# Designing a minibinder against an archaeal Hsp20

The target, an Hsp20/alpha crystallin family protein from Candidatus Bathyarchaeota archaeon: MERKERKSIFERMEERLREMEEAIRAYMPVGWDESSSSIEPLHNVLLKSDEVVVTIDLPYVDLNRIEVRAIEDDRIEVLARTKQTICLGNFGLKHRSGEFTCYHTVIRIPAPVDRRKLTYKLKKGILEIHLPRV

The starting binder, 92 residues long: MTKEEQYDILERILLNIGSSPEEREKKYNLSKKNAKELVEIFKELKEENPDIENADISMYIEDRLAGYDEIMFLAWRAMRKEGFKPFGDEDN

The predicted pose of the binder on its target:
Amino acid sequence: MERKERKSIFERMEERLREMEEAIRAYMPVGWDESSSSIEPLHNVLLKSDEVVVTIDLPYVDLNRIEVRAIEDDRIEVLARTKQTICLGNFGLKHRSGEFTCYHTVIRIPAPVDRRKLTYKLKKGILEIHLPRV
Amino acid sequence: MTKEEQYDILERILLNIGSSPEEREKKYNLSKKNAKELVEIFKELKEENPDIENADISMYIEDRLAGYDEIMFLAWRAMRKEGFKPFGDEDN
């Protein structure tokens, strides 16, 4: 009988949740930005000898809702609207009010490319952008 | 679109926020670990206090962990797959 008397359920819940939040904050970035209705999508840049290939994860988007722009000499901007507004409450986070409508990112291209020959395609929610090198 | 397909889409979105495959894998593994701990906290509290409604516990947790939606999503989804209703009748 060496255990201390238990605290109230709310005190124990608060303590454990605080400890979890502190560990998470120290190690992981905050999830998504609720205030902007936009998400920075996951991307990957592959540098080949003759081209740069950028892939971007854009689930729930149609090709006709995607804008790809070459900006400056070394960047591309991608803006894509989701097919519908995505509401967290509809997906099992009942007390969350977050919504998002679009993806937005600006990606640095790590080699000189001919921006006028940029091509892209969307296949199974992945946007694939090809930039021939100069 | 089925409800499971909608959940798969949201999971893909919430866990894929980031700039690299290495960051994605690290985030996913940490989120799974913390979601498992959250499920254990929930079950322990419910077992000790069976008269407290599931939804009250879950809503308190969602308020407390605002900004960590991927962890809560994984936890609630895992609980639902076990037949546990984190929000009671609202889960249907």

The site comprised a helical stretch of the target from I9 to R25, the loops and strands that follow it, and a segment from I86 to R96. All structures and binding outcomes here came from computation, and none was measured. Each mutant was compared with the incumbent, the best design up to that point, and its replacements were carried forward only if it became the new incumbent.

## The binder's first helix and flanking loops

The mutant combining M1N and G18A scored below the starting design. Both replacements lay in loops, and neither design had a reliably modelled pose, so contacts could not explain the difference.

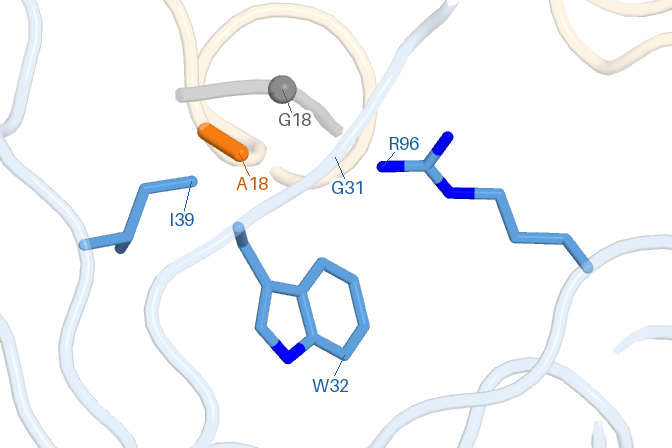
G18A near target G31, W32, I39 and R96, with the old binder overlaid on the new pose; the old side chain is gray, the new one orange and target residues blue. Each close-up shows one of several predicted models, with close polar atoms joined by dashes; some don't hold up in repeat predictions, and the text doesn't count them.

L10I with I17A outperformed the starting design in silico and became the incumbent. A credible pose now emerged, in which binder I10, in helix 1, packed against target I86 and F91, while the loop residue A17 rested on target G31. A small methyl group may have let that loop approach closely, although this mutant could not separate the two replacements.

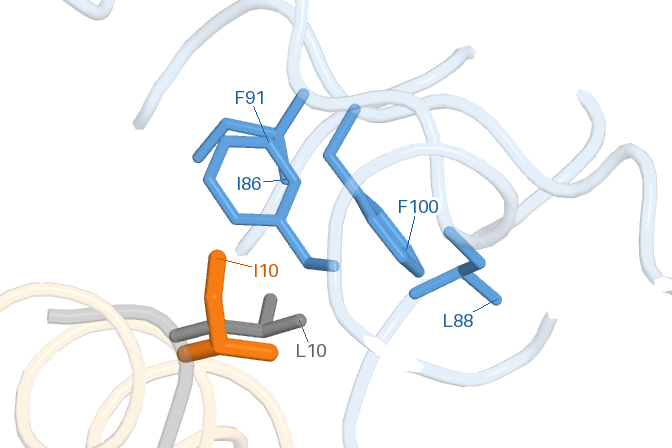
L10I among target I86, L88, F91 and F100.

## Binder helices 3 and 4

E70D, in helix 4, was predicted to be strongly deleterious. The glutamate had packed against target W32, whereas with aspartate the complex could no longer be placed with confidence. Both residues are negatively charged, so the likely cost was the missing methylene, which supplies reach and nonpolar surface.

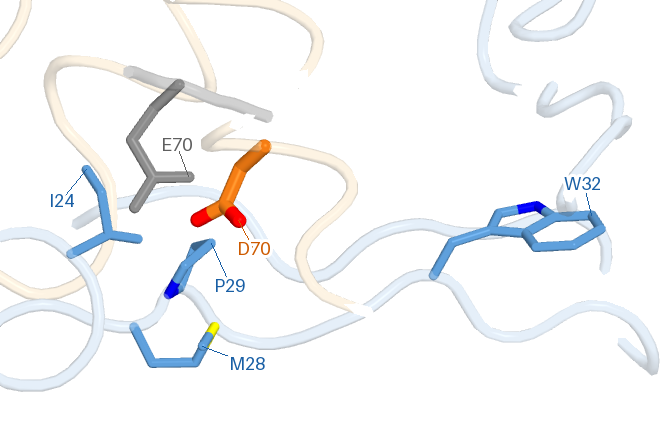
E70D with target I24, M28, P29 and W32.

Pairing D69I with E90I gave a far poorer predicted binder. Binder D69, in helix 4, had lain against target W32 and L93 and formed a salt bridge with R96, while the backbone of binder E90, in a loop, had a hydrogen bond with target K94. The mutant had no dependable pose. Removing acids beside a basic loop plausibly hurt, but the blame could not be divided.

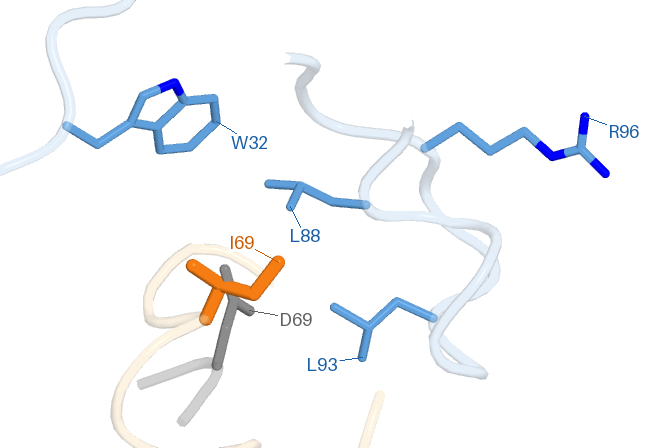
D69I with target W32, L88, L93 and R96.

M59R scored far below the incumbent. The methionine, in helix 3, had packed against target H95, and with arginine the pose became uncertain. A charged group may have been a poor substitute for that nonpolar contact.

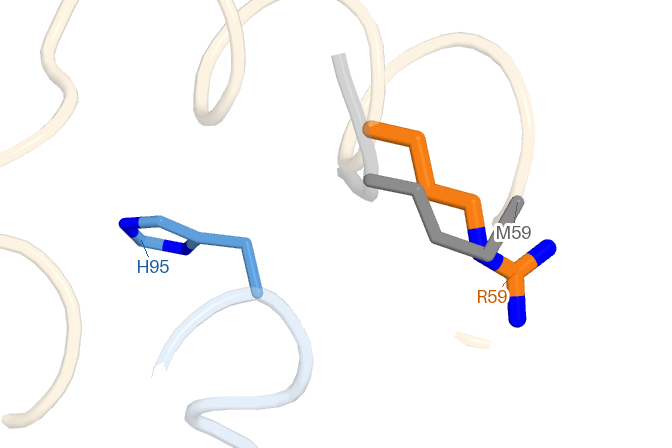
M59R beside target H95.

Together, L65M and G67P were predicted to boost binding, and both were kept. In helix 3, L65 had only grazed target L17 and M20, but the more flexible methionine packed against both and against E21. Loop position 67 traded a glancing contact with target R96 for one with H95, so any benefit from proline may have come from stiffening the backbone. Binder Y68 also gained a hydrogen bond to target E21, though some packing was lost elsewhere. Neither replacement was tested alone.

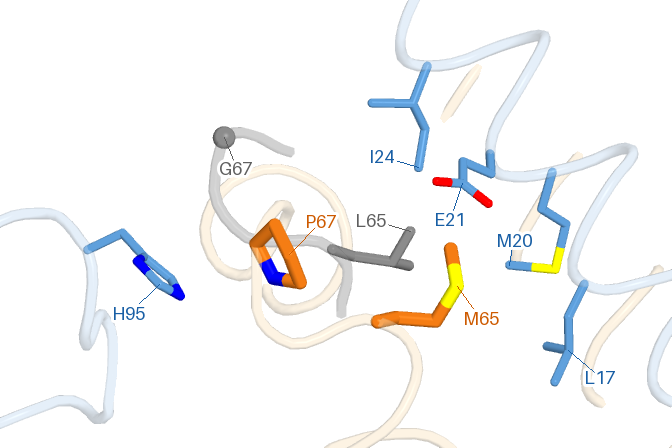
L65M and G67P with target L17, M20, E21, I24 and H95.

The mutant carrying A17S and E70D underperformed badly in silico. In this incumbent, binder A17 brushed target V30, W32 and E40, and binder E70 formed a salt bridge with target R96. The mutant lacked a trustworthy pose. Since E70D had been costly by itself, little could be concluded about serine.

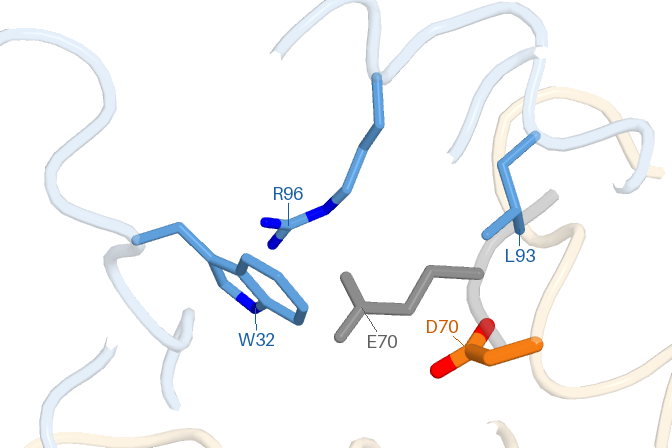
E70D near target W32, L93 and R96, with the mutant overlaid on the earlier design's pose.

D69Q was predicted to diminish binding. Aspartate had packed against target L93 and H95 and hydrogen-bonded to the backbone of K94 and H95. Glutamine preserved the packing and the bond to K94 but lost the bond to H95. A short, charged carboxylate probably suited this loop better than a longer, neutral amide.

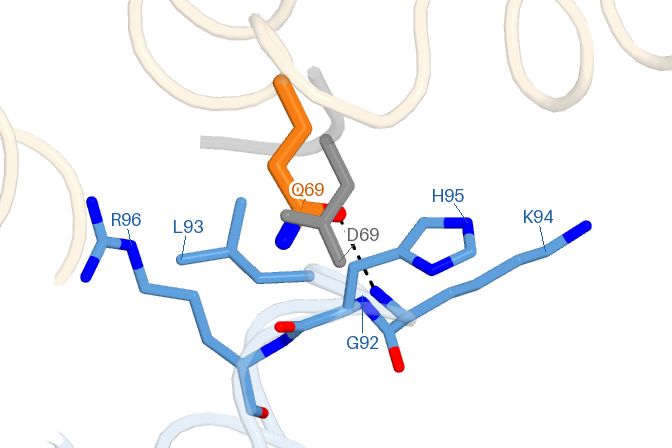
D69Q against target G92, L93, K94, H95 and R96.

P21H with D69G also scored below the incumbent. Position 21, in helix 2, moved its packing from target L42 to N44. Glycine at 69 gave up the aspartate's hydrogen bonds and only skimmed target L93 and R96, and binder Y68 lost its hold on target E21. This agreed with a preference for aspartate, although P21H may have contributed.

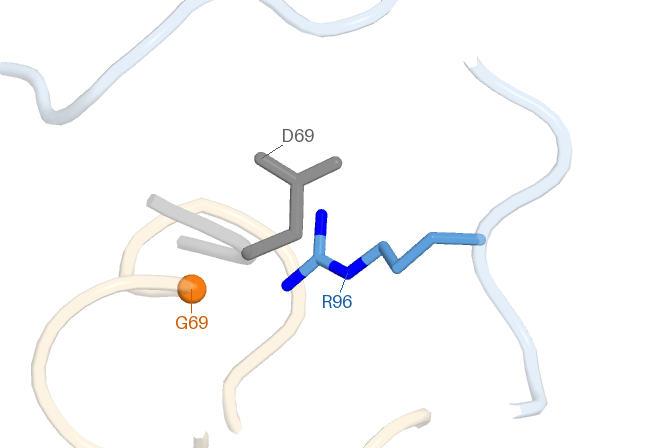
D69G near target R96, with the old binder overlaid on the new pose.

## Binder helix 2 and the rim of the interface

E23K, in helix 2, made a better predicted binder and was carried forward. The glutamate had scarcely reached target Y27, and the lysine made no lasting contact with the target. Elsewhere, binder K26 took over from K27 against target Y27, and binder M59 regained target H95. The effect was presumably indirect, since contacts at position 23 did not explain it.

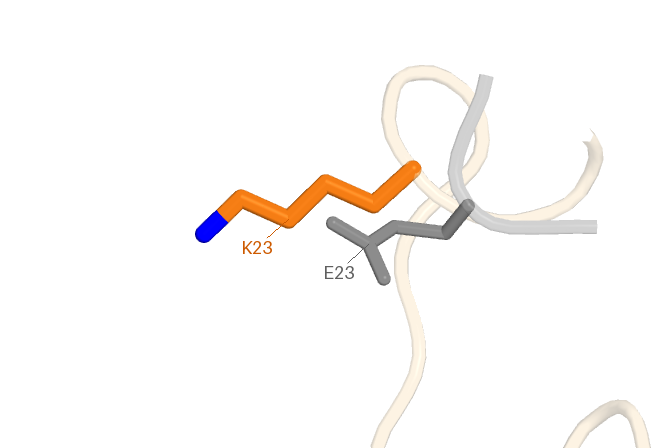
E23K, with the old binder overlaid on the new pose and no target residue near enough to draw.

The combination of N34L and E70D was predicted to be deleterious. Leucine, in helix 2, added target I24 to the asparagine's contact with M20. Position 70 left target M28 for W32 and a salt bridge with R96, while binder I13 lost target I39 and P59. New contacts at the replaced positions thus did not guarantee a better design.

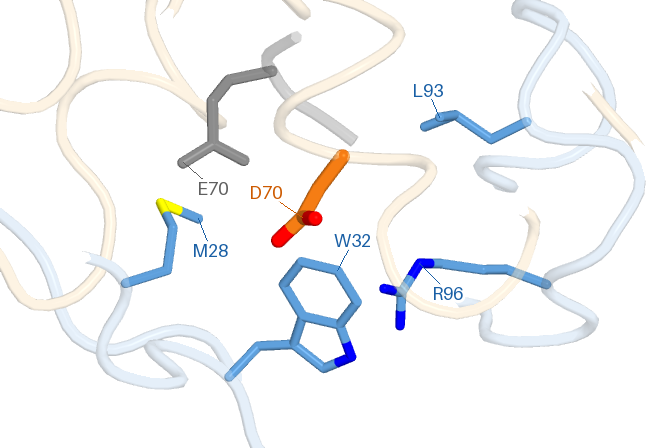
E70D with target M28, W32, L93 and R96.

S20T with E70D scored far below the incumbent. The loop serine had lightly touched target L42, whereas threonine kept no consistent contact. The pose shifted: D70 lay against target K94 and H95 instead of M28, and binder L14 and A17 lost target W32 and G31, respectively. The shorter acid was again a suspect, though threonine's share was unknown.

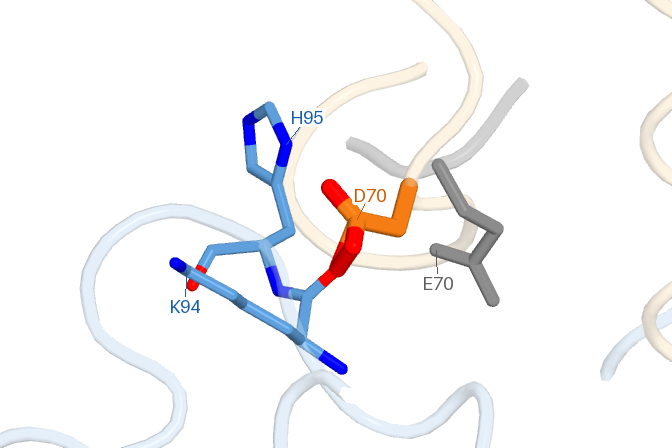
E70D near target K94 and H95, with the old binder overlaid on the new pose.

A17I, which restored the starting residue, underperformed in silico. Alanine had nestled against target G31 and W32, but isoleucine packed on I39 instead. Binder I13 lost that same I39, and binder L14 lost target W32. The branched side chain seemed to displace its neighbours, suggesting that alanine had contributed to the earlier gain with L10I.

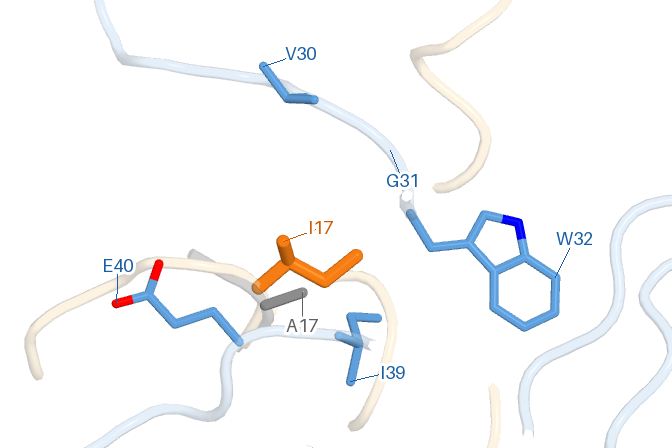
A17I among target V30, G31, W32, I39 and E40.

## Packing by binder helices 2 and 3

M59E was predicted to diminish binding sharply. It exchanged methionine's packing on target H95 for a salt bridge with K94, and binder I13, L14 and A17 lost contacts with target P59, W32 and G31, respectively. With both arginine and glutamate faring badly, the position appeared to need nonpolar character more than either charge.

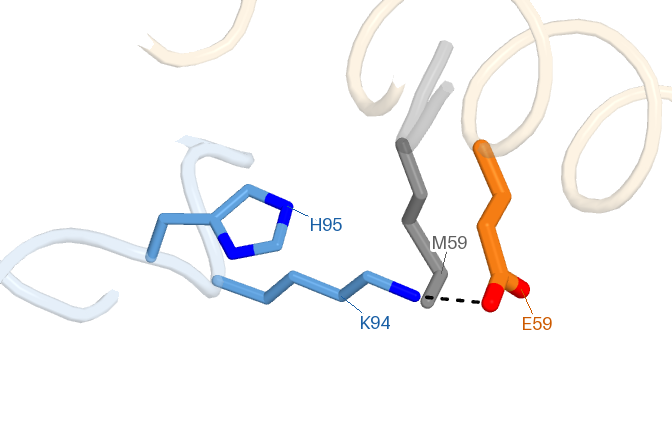
M59E beside target K94 and H95.

N34L with L45V, both in helix 2, yielded a poorer predicted binder. L34 again reached target I24 as well as M20. However, L45 had covered target I9, F10 and M13, and the shorter valine retained only I9. That lost packing was a plausible cause, but N34L was never tested alone and could not be cleared.

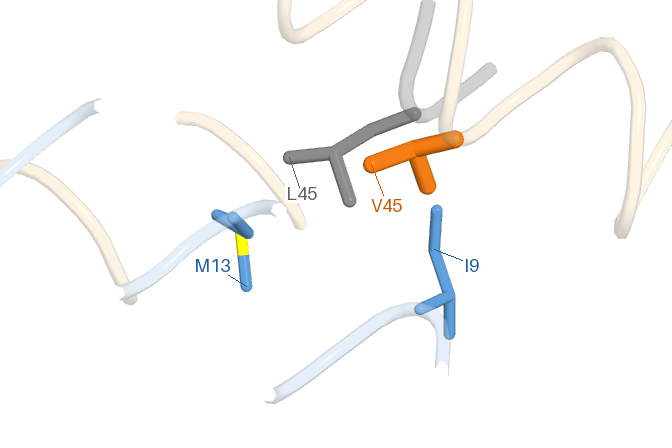
L45V near target I9 and M13, with the old binder overlaid on the new pose.

Y60F, in helix 3, scored above the incumbent and was kept. Tyrosine had packed against target F10 and L17 and hydrogen-bonded to the backbone of F10. Phenylalanine gave up that bond but retained the packing and extended it to target E14, while binder I61 gained target L17. Removing the hydroxyl may have let the ring settle better on this largely nonpolar face.

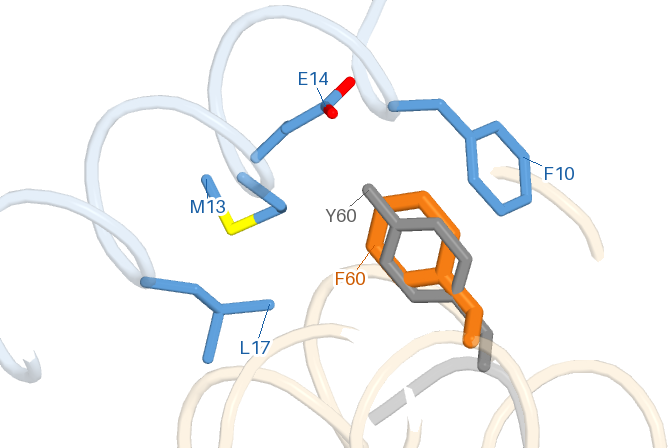
Y60F against target F10, M13, E14 and L17.

## What this target wants

The Y60F mutant was the best design overall. It carried L10I, I17A, E23K, Y60F, L65M and G67P, scored far above the start and had a confidently predicted interface.

Its sequence: MTKEEQYDIIERILLNAGSSPEKREKKYNLSKKNAKELVEIFKELKEENPDIENADISMFIEDRMAPYDEIMFLAWRAMRKEGFKPFGDEDN

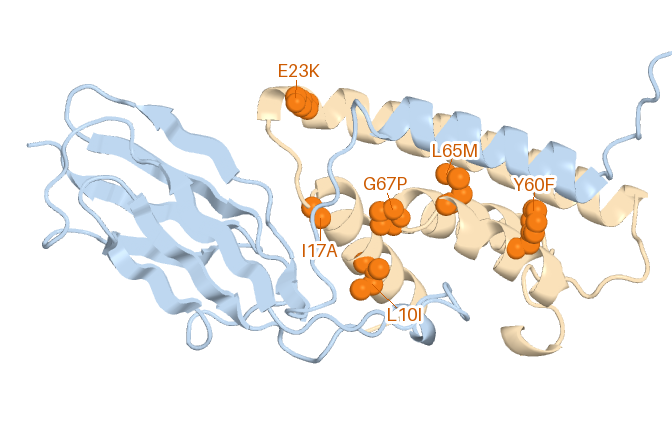
The final complex, with the target in pale blue, the binder in pale orange and side chains that differ from the start as orange spheres.

The predictions favored broad nonpolar coverage of the target's helical face, from I9 to M20, by binder I41, L45, F60, I61 and M65. Around it, binder E37 and E44 paired with target R16, and binder R64 with target E14. On another patch, binder I10 packed against target I86 and F91, and binder F73 against F91 and L93. Many of these positions were never varied, so their roles rested on modelled contacts alone.

The clearest preferences came from single replacements. The predictions favored a small alanine at binder position 17 against target G31 and W32, methionine at 59 against H95, and phenylalanine over tyrosine at 60. They favored aspartate at 69, which finally engaged target W32 and R96, but the longer glutamate at 70, which finally packed on target M28. Lysine was preferred to glutamate at 23 despite making no steady contact.

They argued against bulk at 17, charge at 59, removing the acid at 69, shortening the acid at 70 and, less certainly, shrinking L45. A new salt bridge was no assurance of better predicted binding when packing was lost along with it.